Nanobody binding to a Nudix hydrolase domain-containing protein

This site asks a binder to handle several kinds of chemistry at once. Helices present greasy side chains next to charged lysines, while a nearby strand offers polar backbone groups. The target is a Nudix hydrolase domain-containing protein from Candidatus Magasanikbacteria, and the binder is a 125-residue nanobody. All structures and binding changes here are computed, and none is confirmed by measurement.

Target sequence: MKNDDKKIYLGVYGIFIQNEKILVIKKARGPYTGQYDLPGGGLNFDENVEDALKREFVEETNAVIKETNLIGINEYRCQYKKEDGKMKDFHHLGIYYKVDITVENLKTSPDGQDSNGALFVDIKDLNSKNTSPIAFGMILKAYTLSSTTKSTTENN

Starting nanobody: QVQLVESGGGSVQAGGSLRLSCAASGNISSFYALGWFRQGPGKEREGVASILTINRETYYTDSVKGRFTISQDNAKNTIYLQMNSLKPEDTAMYFCAGPDDGGFDPLNPRSYDYWGRGTQVTVSS

The predicted pose of the binder on its target:
């Protein structure tokens, strides 16, 4: 690991909302530990962004992505105390997609890494305290877009 | 396309109350948040209060906690700012705003993209 933790952490994340519920994971490690966050993660050197997103979704949730639509990027900076008691400077850059998925057996158990399992939560139960700050606004935006699109489709 | 229009500003003596309104010309539910911001003479614009449209979660800057209340009325397509126990330092142009992206920071003006023209609040001692 880099001794000074000065890297920008780049991740790709997917938002799936259906029936007023959103697919999330519970964070097991890092500055968002114990909060809801989106399935996703970093890229391997040889994969493009959408391939990384698809891989991370299978790994963390057992969901297979069928469609992706870019929502945007977000970033977050903070300092947090690691298990060794040292303060770490964290800089997170995230690329966010709205996704459509299929899943048969949702992965509800911890993956031994960054996730304590995937679950669907009622989107109205998310708040600024229980949801990672980098994801929360992107989730809210995606939900608003879904509601607006549904209304427009129903009216023609 | 969506316009935000503030009203309810005016002059009031210290200790008084005012209620600001912000009406949207479009569907207010298309914003995931709406907020009130203010700019005093020679000062930078600052967040006052904001509300999430989905769950009504509210945020207040410290100097207005307990005095100001933000609320939302979907039937009237409007948010309000009830301002009680007004002080001379509350004198400012007050703006209603809504975000267009997901970089949510509820009281940071840079997180908001749609802005009303503002309504003046003046509090005399």
């Amino acid at each position: 690991m880099k001794n000074d933790d000065k890297k920008i952490y780049l991740g790709v994340y997917g938002i799936f909302i259906q029936n007023e519920k959103i697919l999330v994971i519970k964070k097991a490690r890092g500055p968002y530990t114990g909060q809801y966050d989106l399935p996703g993660g970093g890229l391997n050197f040889d994969e493009n962004v959408e391939d990384a997103l698809k891989r991370e979704f299978v790994e963390e949730t057992n969901a297979v992505i069928k469609e992706t639509n870019l929502i945007g990027i977000n970033e977050y900076r903070c300092q947090y105390k690691k298990e060794d008691g040292k303060m770490k400077d964290f800089h997170h850059l995230g690329i966010y997609y709205k996704v459509d998925i299929t899943v048969e057996n949702l992965k509800t158990s911890p993956d031994g890494q960054d996730s304590n399992g995937a679950l669907f939560v009622d989107i109205k139960d998310l708040n600024s305290k229980n949801t990672s700050p980098i994801a929360f606004g992107m989730i809210l935006k995606a939900y608003t877009l879904s509601s607006t699109t549904k209304s427009t489709t129903e009216n023609n | 396309q969506v316009q935000l229009v503030e009203s309810g500003g005016g002059s009031v003596q210290a200790g008084g109350s005012l209620r600001l309104s912000c009406a949207a010309s479009g569907n207010i539910s298309s914003f995931y948040a709406l907020g009130w911001f203010r700019q005093g003479p020679g000062k930078e614009r600052e967040g006052v209060a904001s509300i999430l449209t989905i769950n009504r979660e509210t945020y207040y800057t410290d100097s207005v906690k307990g005095r100001f209340t933000i609320s939302q009325d979907n039937a009237k397509n409007t948010i309000y700012l009830q301002m009680n126990s007004l002080k001379p330092e509350d004198t400012a142009m007050y703006f209603c705003a809504g975000p267009d992206d997901g970089g949510f920071d509820p009281l940071n003006p840079r997180s908001y993209d749609y802005w009303g023209r503002g309504t003046q609040v003046t509090v005399s001692s």

Numbering runs sequentially along each chain, without an antibody scheme. At the start, binder Y32 in CDR1 rests on target L140 and K141. In CDR2, L52 lies against target F136 and L140, and I54 against I123, K124 and Y143. Binder N55 hydrogen-bonds to the target's L126 backbone, while E57 hydrogen-bonds to target S128 and Y59 leans on it. In CDR3, the D100 backbone hydrogen-bonds to target K141. Each mutant is built on the running best, initially this design.

Relative to the running best, N55A/Y59L is predicted to strongly disfavor complex formation. Alanine cannot make the side-chain hydrogen bond to target L126, and leucine replaces the ring beside target S128. No reliable pose emerges, and the two effects cannot be separated.

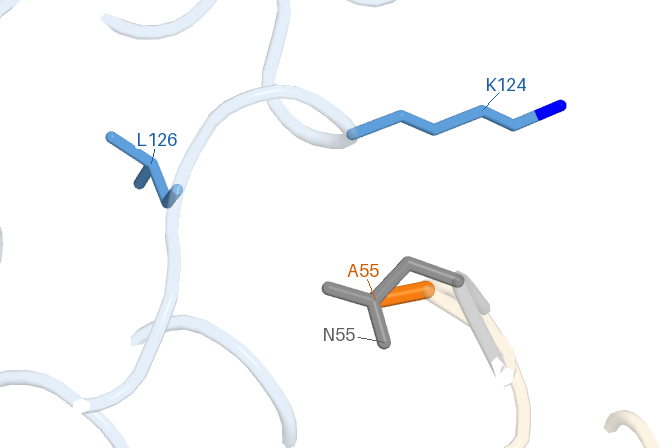
N55A near target K124 and L126, with the mutant laid onto the earlier pose; close-ups show old side chains gray, new ones orange and target residues blue. In every panel, a dashed line is a polar contact in that particular model; the text follows the consensus of the predictions, so the two can differ.

With Y32N, binding is expected to fall far below the running best. The mutant has no dependable pose. Asparagine is probably too short and polar to cover target L140 and the hydrocarbon stem of K141 as tyrosine does.

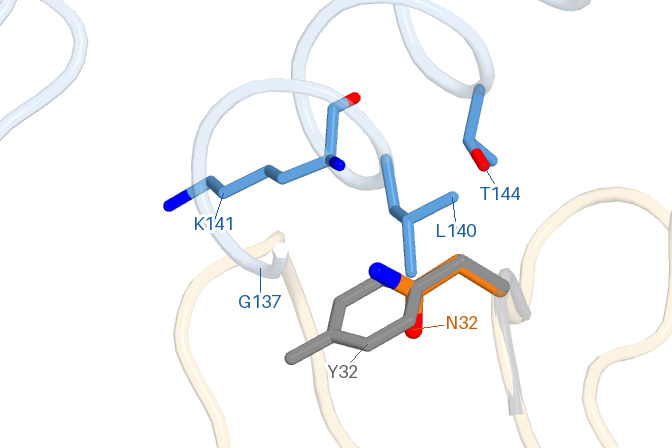
Y32N laid onto the earlier pose, near target G137, L140, K141 and T144.

The binder bearing N108D is predicted to stick worse than the running best. Neither residue at this CDR3 position makes lasting target contact, yet the pose shifts. Binder Y32, I54 and N55 gain packing on target G137, L140 and K124, respectively, while I54 leaves K124 and the E57 and D100 hydrogen bonds disappear. The added charge presumably acts indirectly.

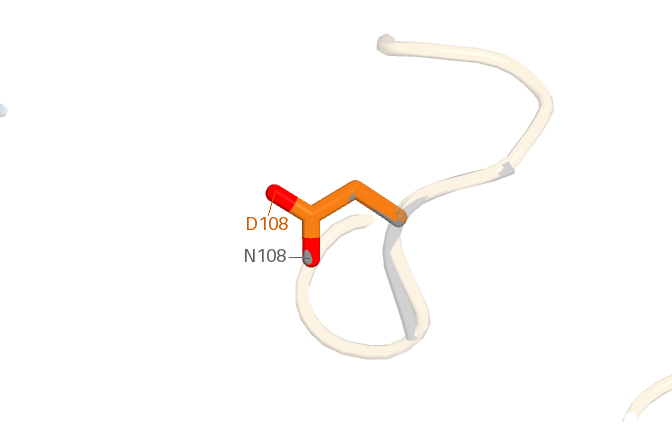
N108D with the old binder laid onto the new pose and no target residue close enough to draw.

The Y32H form is modelled to grip the target far less tightly, and its placement is uncertain. Histidine keeps an aromatic ring over target L140 and K141, but a smaller, more polar one, which suggests that aromaticity alone is insufficient.

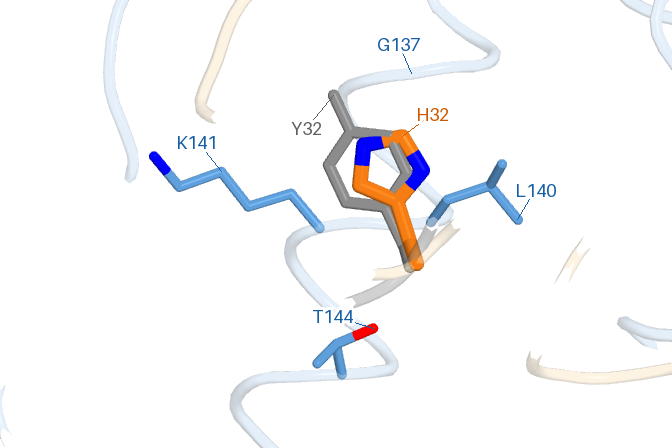
Y32H beside target G137, L140, K141 and T144.

For S29E, the predicted change in binding is essentially none. Serine and glutamate at this CDR1 position both just graze target T144, so the new charge probably has little to act on. The starting design stays.

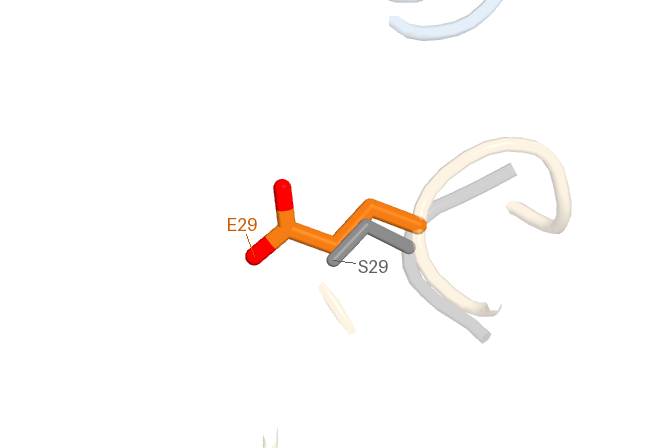
S29E, with no target residue close enough to draw.

Predicted binding after I54V is far worse than that of the running best, with no trustworthy pose. Valine is one carbon shorter than isoleucine and, in this arrangement, may not span target I123, K124 and Y143.

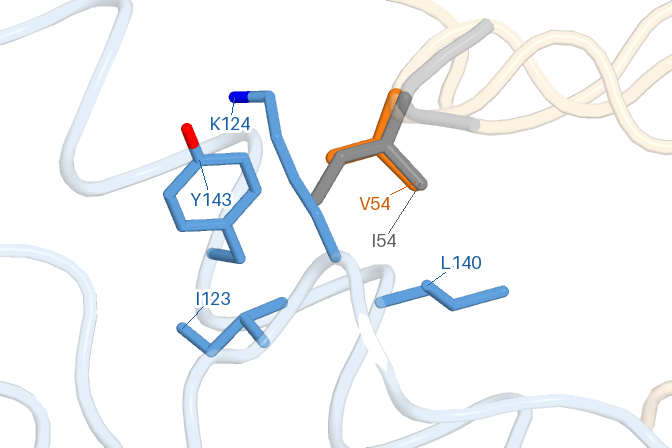
I54V beside target I123, K124, L140 and Y143.

Relative to the running best, Y32H/I54F seems in the model to strongly disfavor the complex. It alters the packing on both target L140/K141 and I123/K124/Y143, and no pose can be trusted. Y32H alone already does this, so little is learned about phenylalanine.

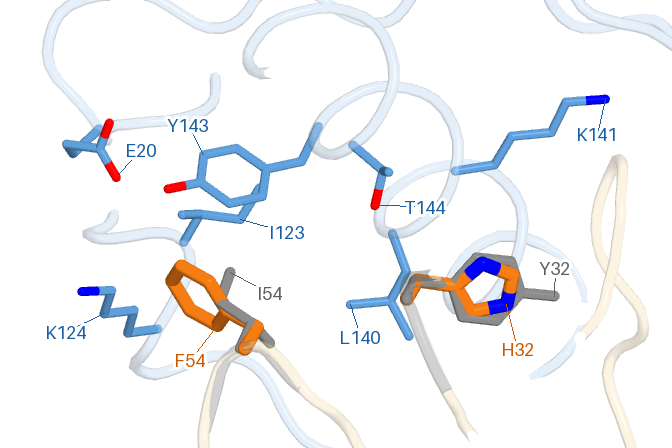
Y32H/I54F laid onto the earlier pose, near target E20, I123, K124, L140, K141, Y143 and T144.

With Y32D/Y59L, binding is expected to decrease sharply, and the pose is unresolved. Aspartate could in principle pair with target K141, but offers little cover for L140. The ring beside target S128 goes too, so neither replacement is isolated.

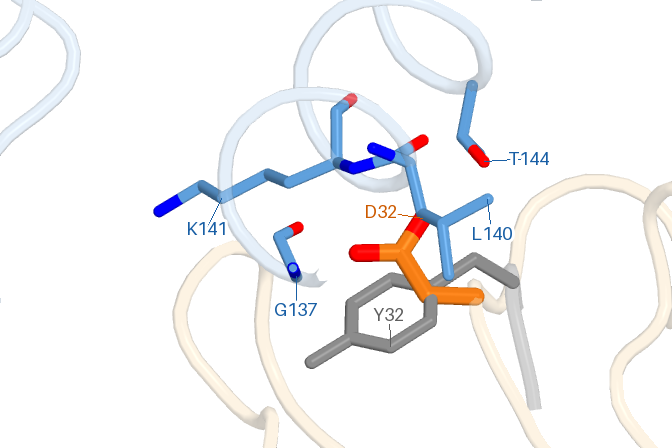
Y32D laid onto the earlier pose, near target G137, L140, K141 and T144.

The binder bearing Y59V is predicted to stick worse than the running best, without a reliable pose. Removing this ring alone is therefore costly, perhaps because a short aliphatic side chain cannot reproduce its packing on target S128.

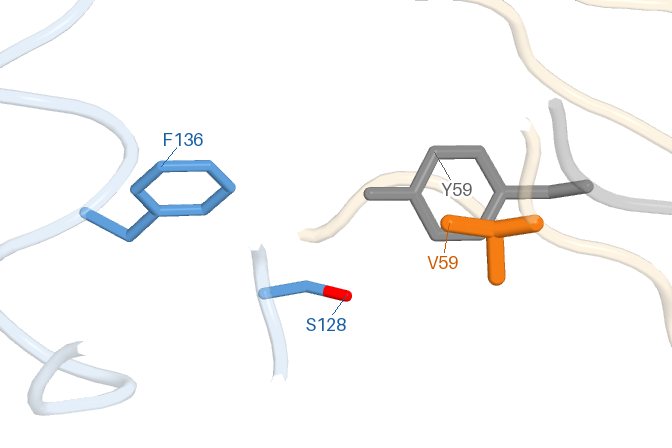
Y59V beside target S128 and F136.

The N55L form is modelled to grip the target more tightly. It trades the hydrogen bond to target L126 for packing on I123 and Y143, a nonpolar surface that plausibly suits leucine better. The pose shifts: binder I54 leaves target I123 and K124 and gains T144, and L52 leaves F136. Binder Y32 adds target G137, and D100 forms a salt bridge with K141. This mutant becomes the running best.

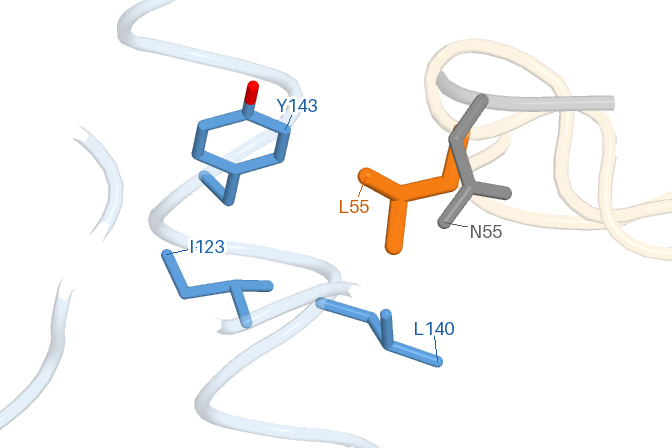
N55L near target I123, L140 and Y143, with the old binder laid onto the new pose.

For G102Y, the predicted direction of binding is upward. This CDR3 position keeps its backbone hydrogen bond to target N74, while the tyrosine adds packing on E75 and Y76 and a hydrogen bond to the R77 backbone. Binder G103 also pairs with the target's E75 backbone. This hold on the strand apparently outweighs the loss of both D100 links to target K141 and of P106 packing on target F136. G102Y is carried forward with N55L.

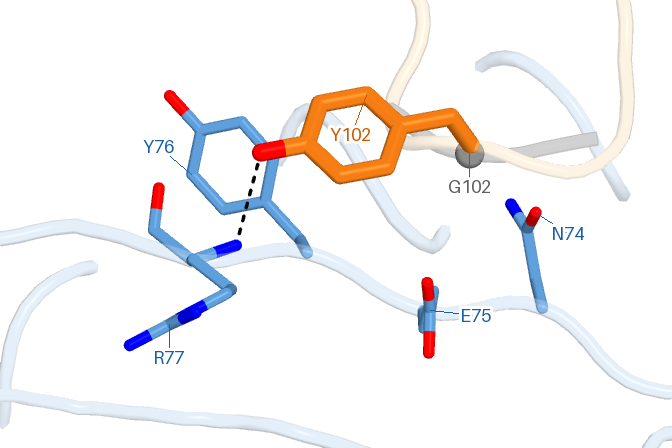
G102Y beside target N74, E75, Y76 and R77.

Predicted binding after P106A is far worse than that of the running best. Proline rests on target S128, whereas alanine makes no lasting contact. Binder Y102 also loses target Y76 and R77, suggesting that the rigid proline helps shape CDR3.

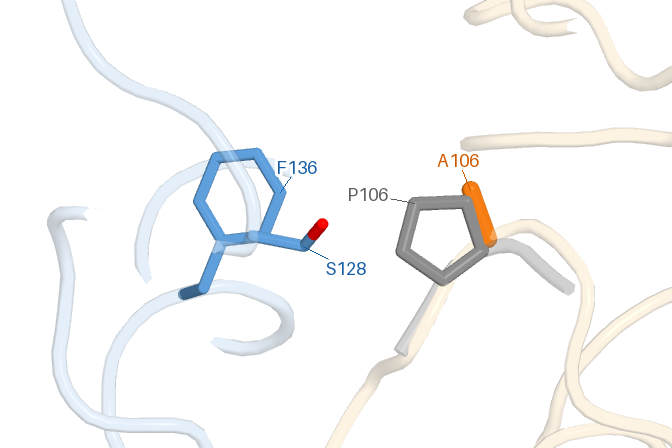
P106A beside target S128 and F136.

Relative to the running best, Y102G/G103I is predicted to strongly disfavor the complex, leaving no credible pose. It removes the ring that lies along target E75 to R77 and adds a branched side chain where glycine pairs with the E75 backbone. Crowding is possible, but is not tested separately.

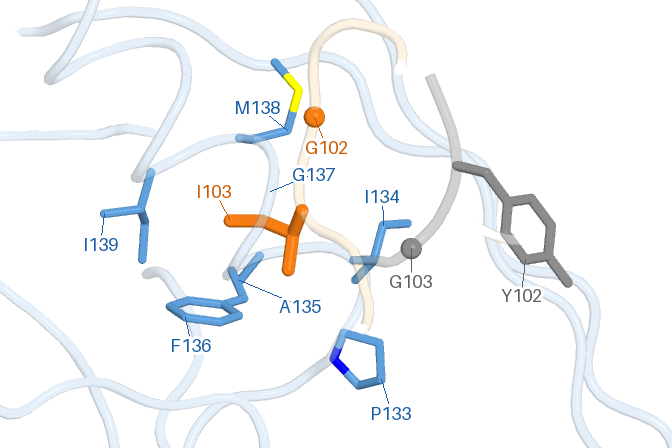
Y102G/G103I laid onto the earlier pose, near target residues P133 through I139.

With Y32H/E57D, binding is expected to drop steeply, and the placement is uncertain. Binder Y32 now covers target G137, L140 and K141, while E57 only brushes K124. Given the earlier single mutant, histidine is the likelier cause, though aspartate may contribute.

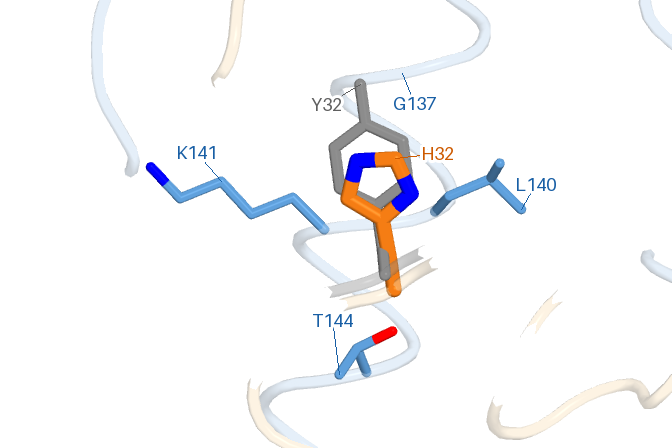
Y32H beside target G137, L140, K141 and T144.

The binder bearing Y59I/F104Y is predicted to stick far worse than the running best, with no dependable pose. Binder Y59 now only skims target L126, N127, S128 and F136. Binder F104 pairs with the target's P133 backbone and nestles against F136, G137 and L140, where an added hydroxyl may be hard to bury. Either replacement could be responsible.

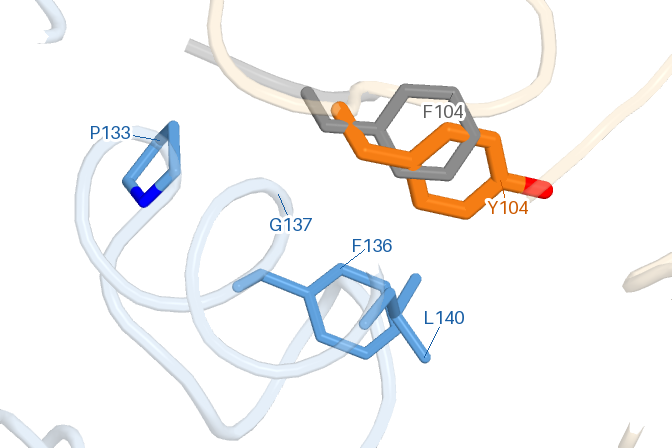
F104Y laid onto the earlier pose, near target P133, F136, G137 and L140.

The I54V/E57I form is modelled to grip the target more tightly. Valine keeps isoleucine's contacts with target Y143, T144 and S147, and position 57 still only brushes target K124. Binder D100 regains both links to target K141, while D101 gives up its K141 salt bridge and pairs with the E75 backbone. I54V alone was very costly in the starting design, but it now faces a different patch and has a partner replacement. The contacts do not show which change brings the gain. Both are carried forward.

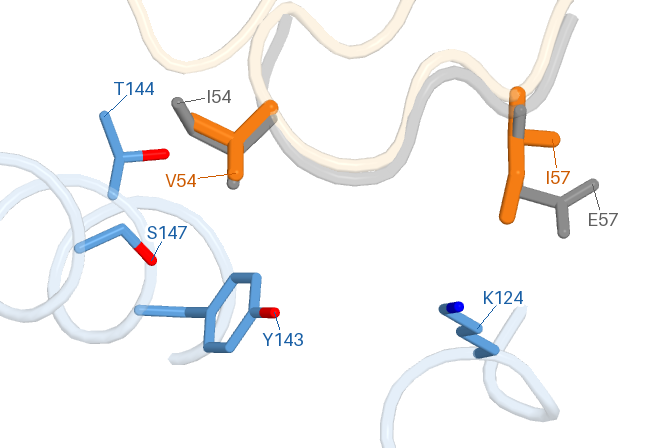
I54V/E57I beside target K124, Y143, T144 and S147.

For D101K, the predicted direction of binding is downward. The backbone bond to target E75 survives, but binder Y102 loses its hold on target Y76 and R77. Reversing the charge near target K141 may unsettle the loop. The running best is unchanged.

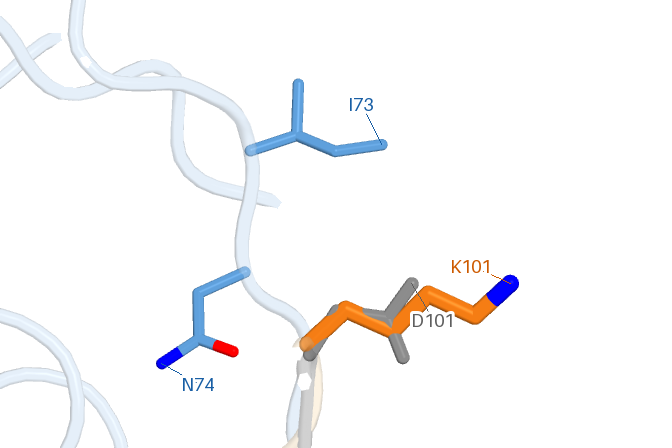
D101K beside target I73 and N74.

The overall best design is I54V/N55L/E57I/G102Y, with a confidently modelled interface and far better predicted binding than the start.

Final nanobody: QVQLVESGGGSVQAGGSLRLSCAASGNISSFYALGWFRQGPGKEREGVASILTVLRITYYTDSVKGRFTISQDNAKNTIYLQMNSLKPEDTAMYFCAGPDDYGFDPLNPRSYDYWGRGTQVTVSS

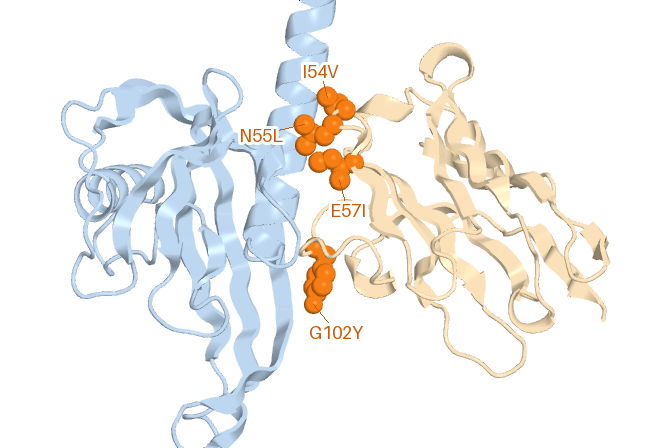
The whole final complex, with the target pale blue, the binder pale orange and side chains that differ from the start as orange spheres.

The predictions favor a binder that covers the target's helical face and also holds its strand. On the helices, they favor tyrosine at binder position 32 over target G137, L140, K141 and T144, with L52 on L140 and F104 against F136, G137 and L140. Aliphatic side chains suit binder positions 54 and 55 around target Y143, although the preferred size at 54 depends on context. Binder D100 supplies an acidic partner for target K141.

Along target N74 to R77, the predictions favor backbone hydrogen bonds from binder positions 101 to 103 and a tyrosine at 102, with P106 probably supporting the loop. They disfavor smaller polar residues at 32, lysine at 101, alanine at 106 and aspartate at 108. Every mutant lacking Y59 also fares worse, so that ring is best kept. Evidence for keeping G103 and F104 comes only from double mutants and is less certain.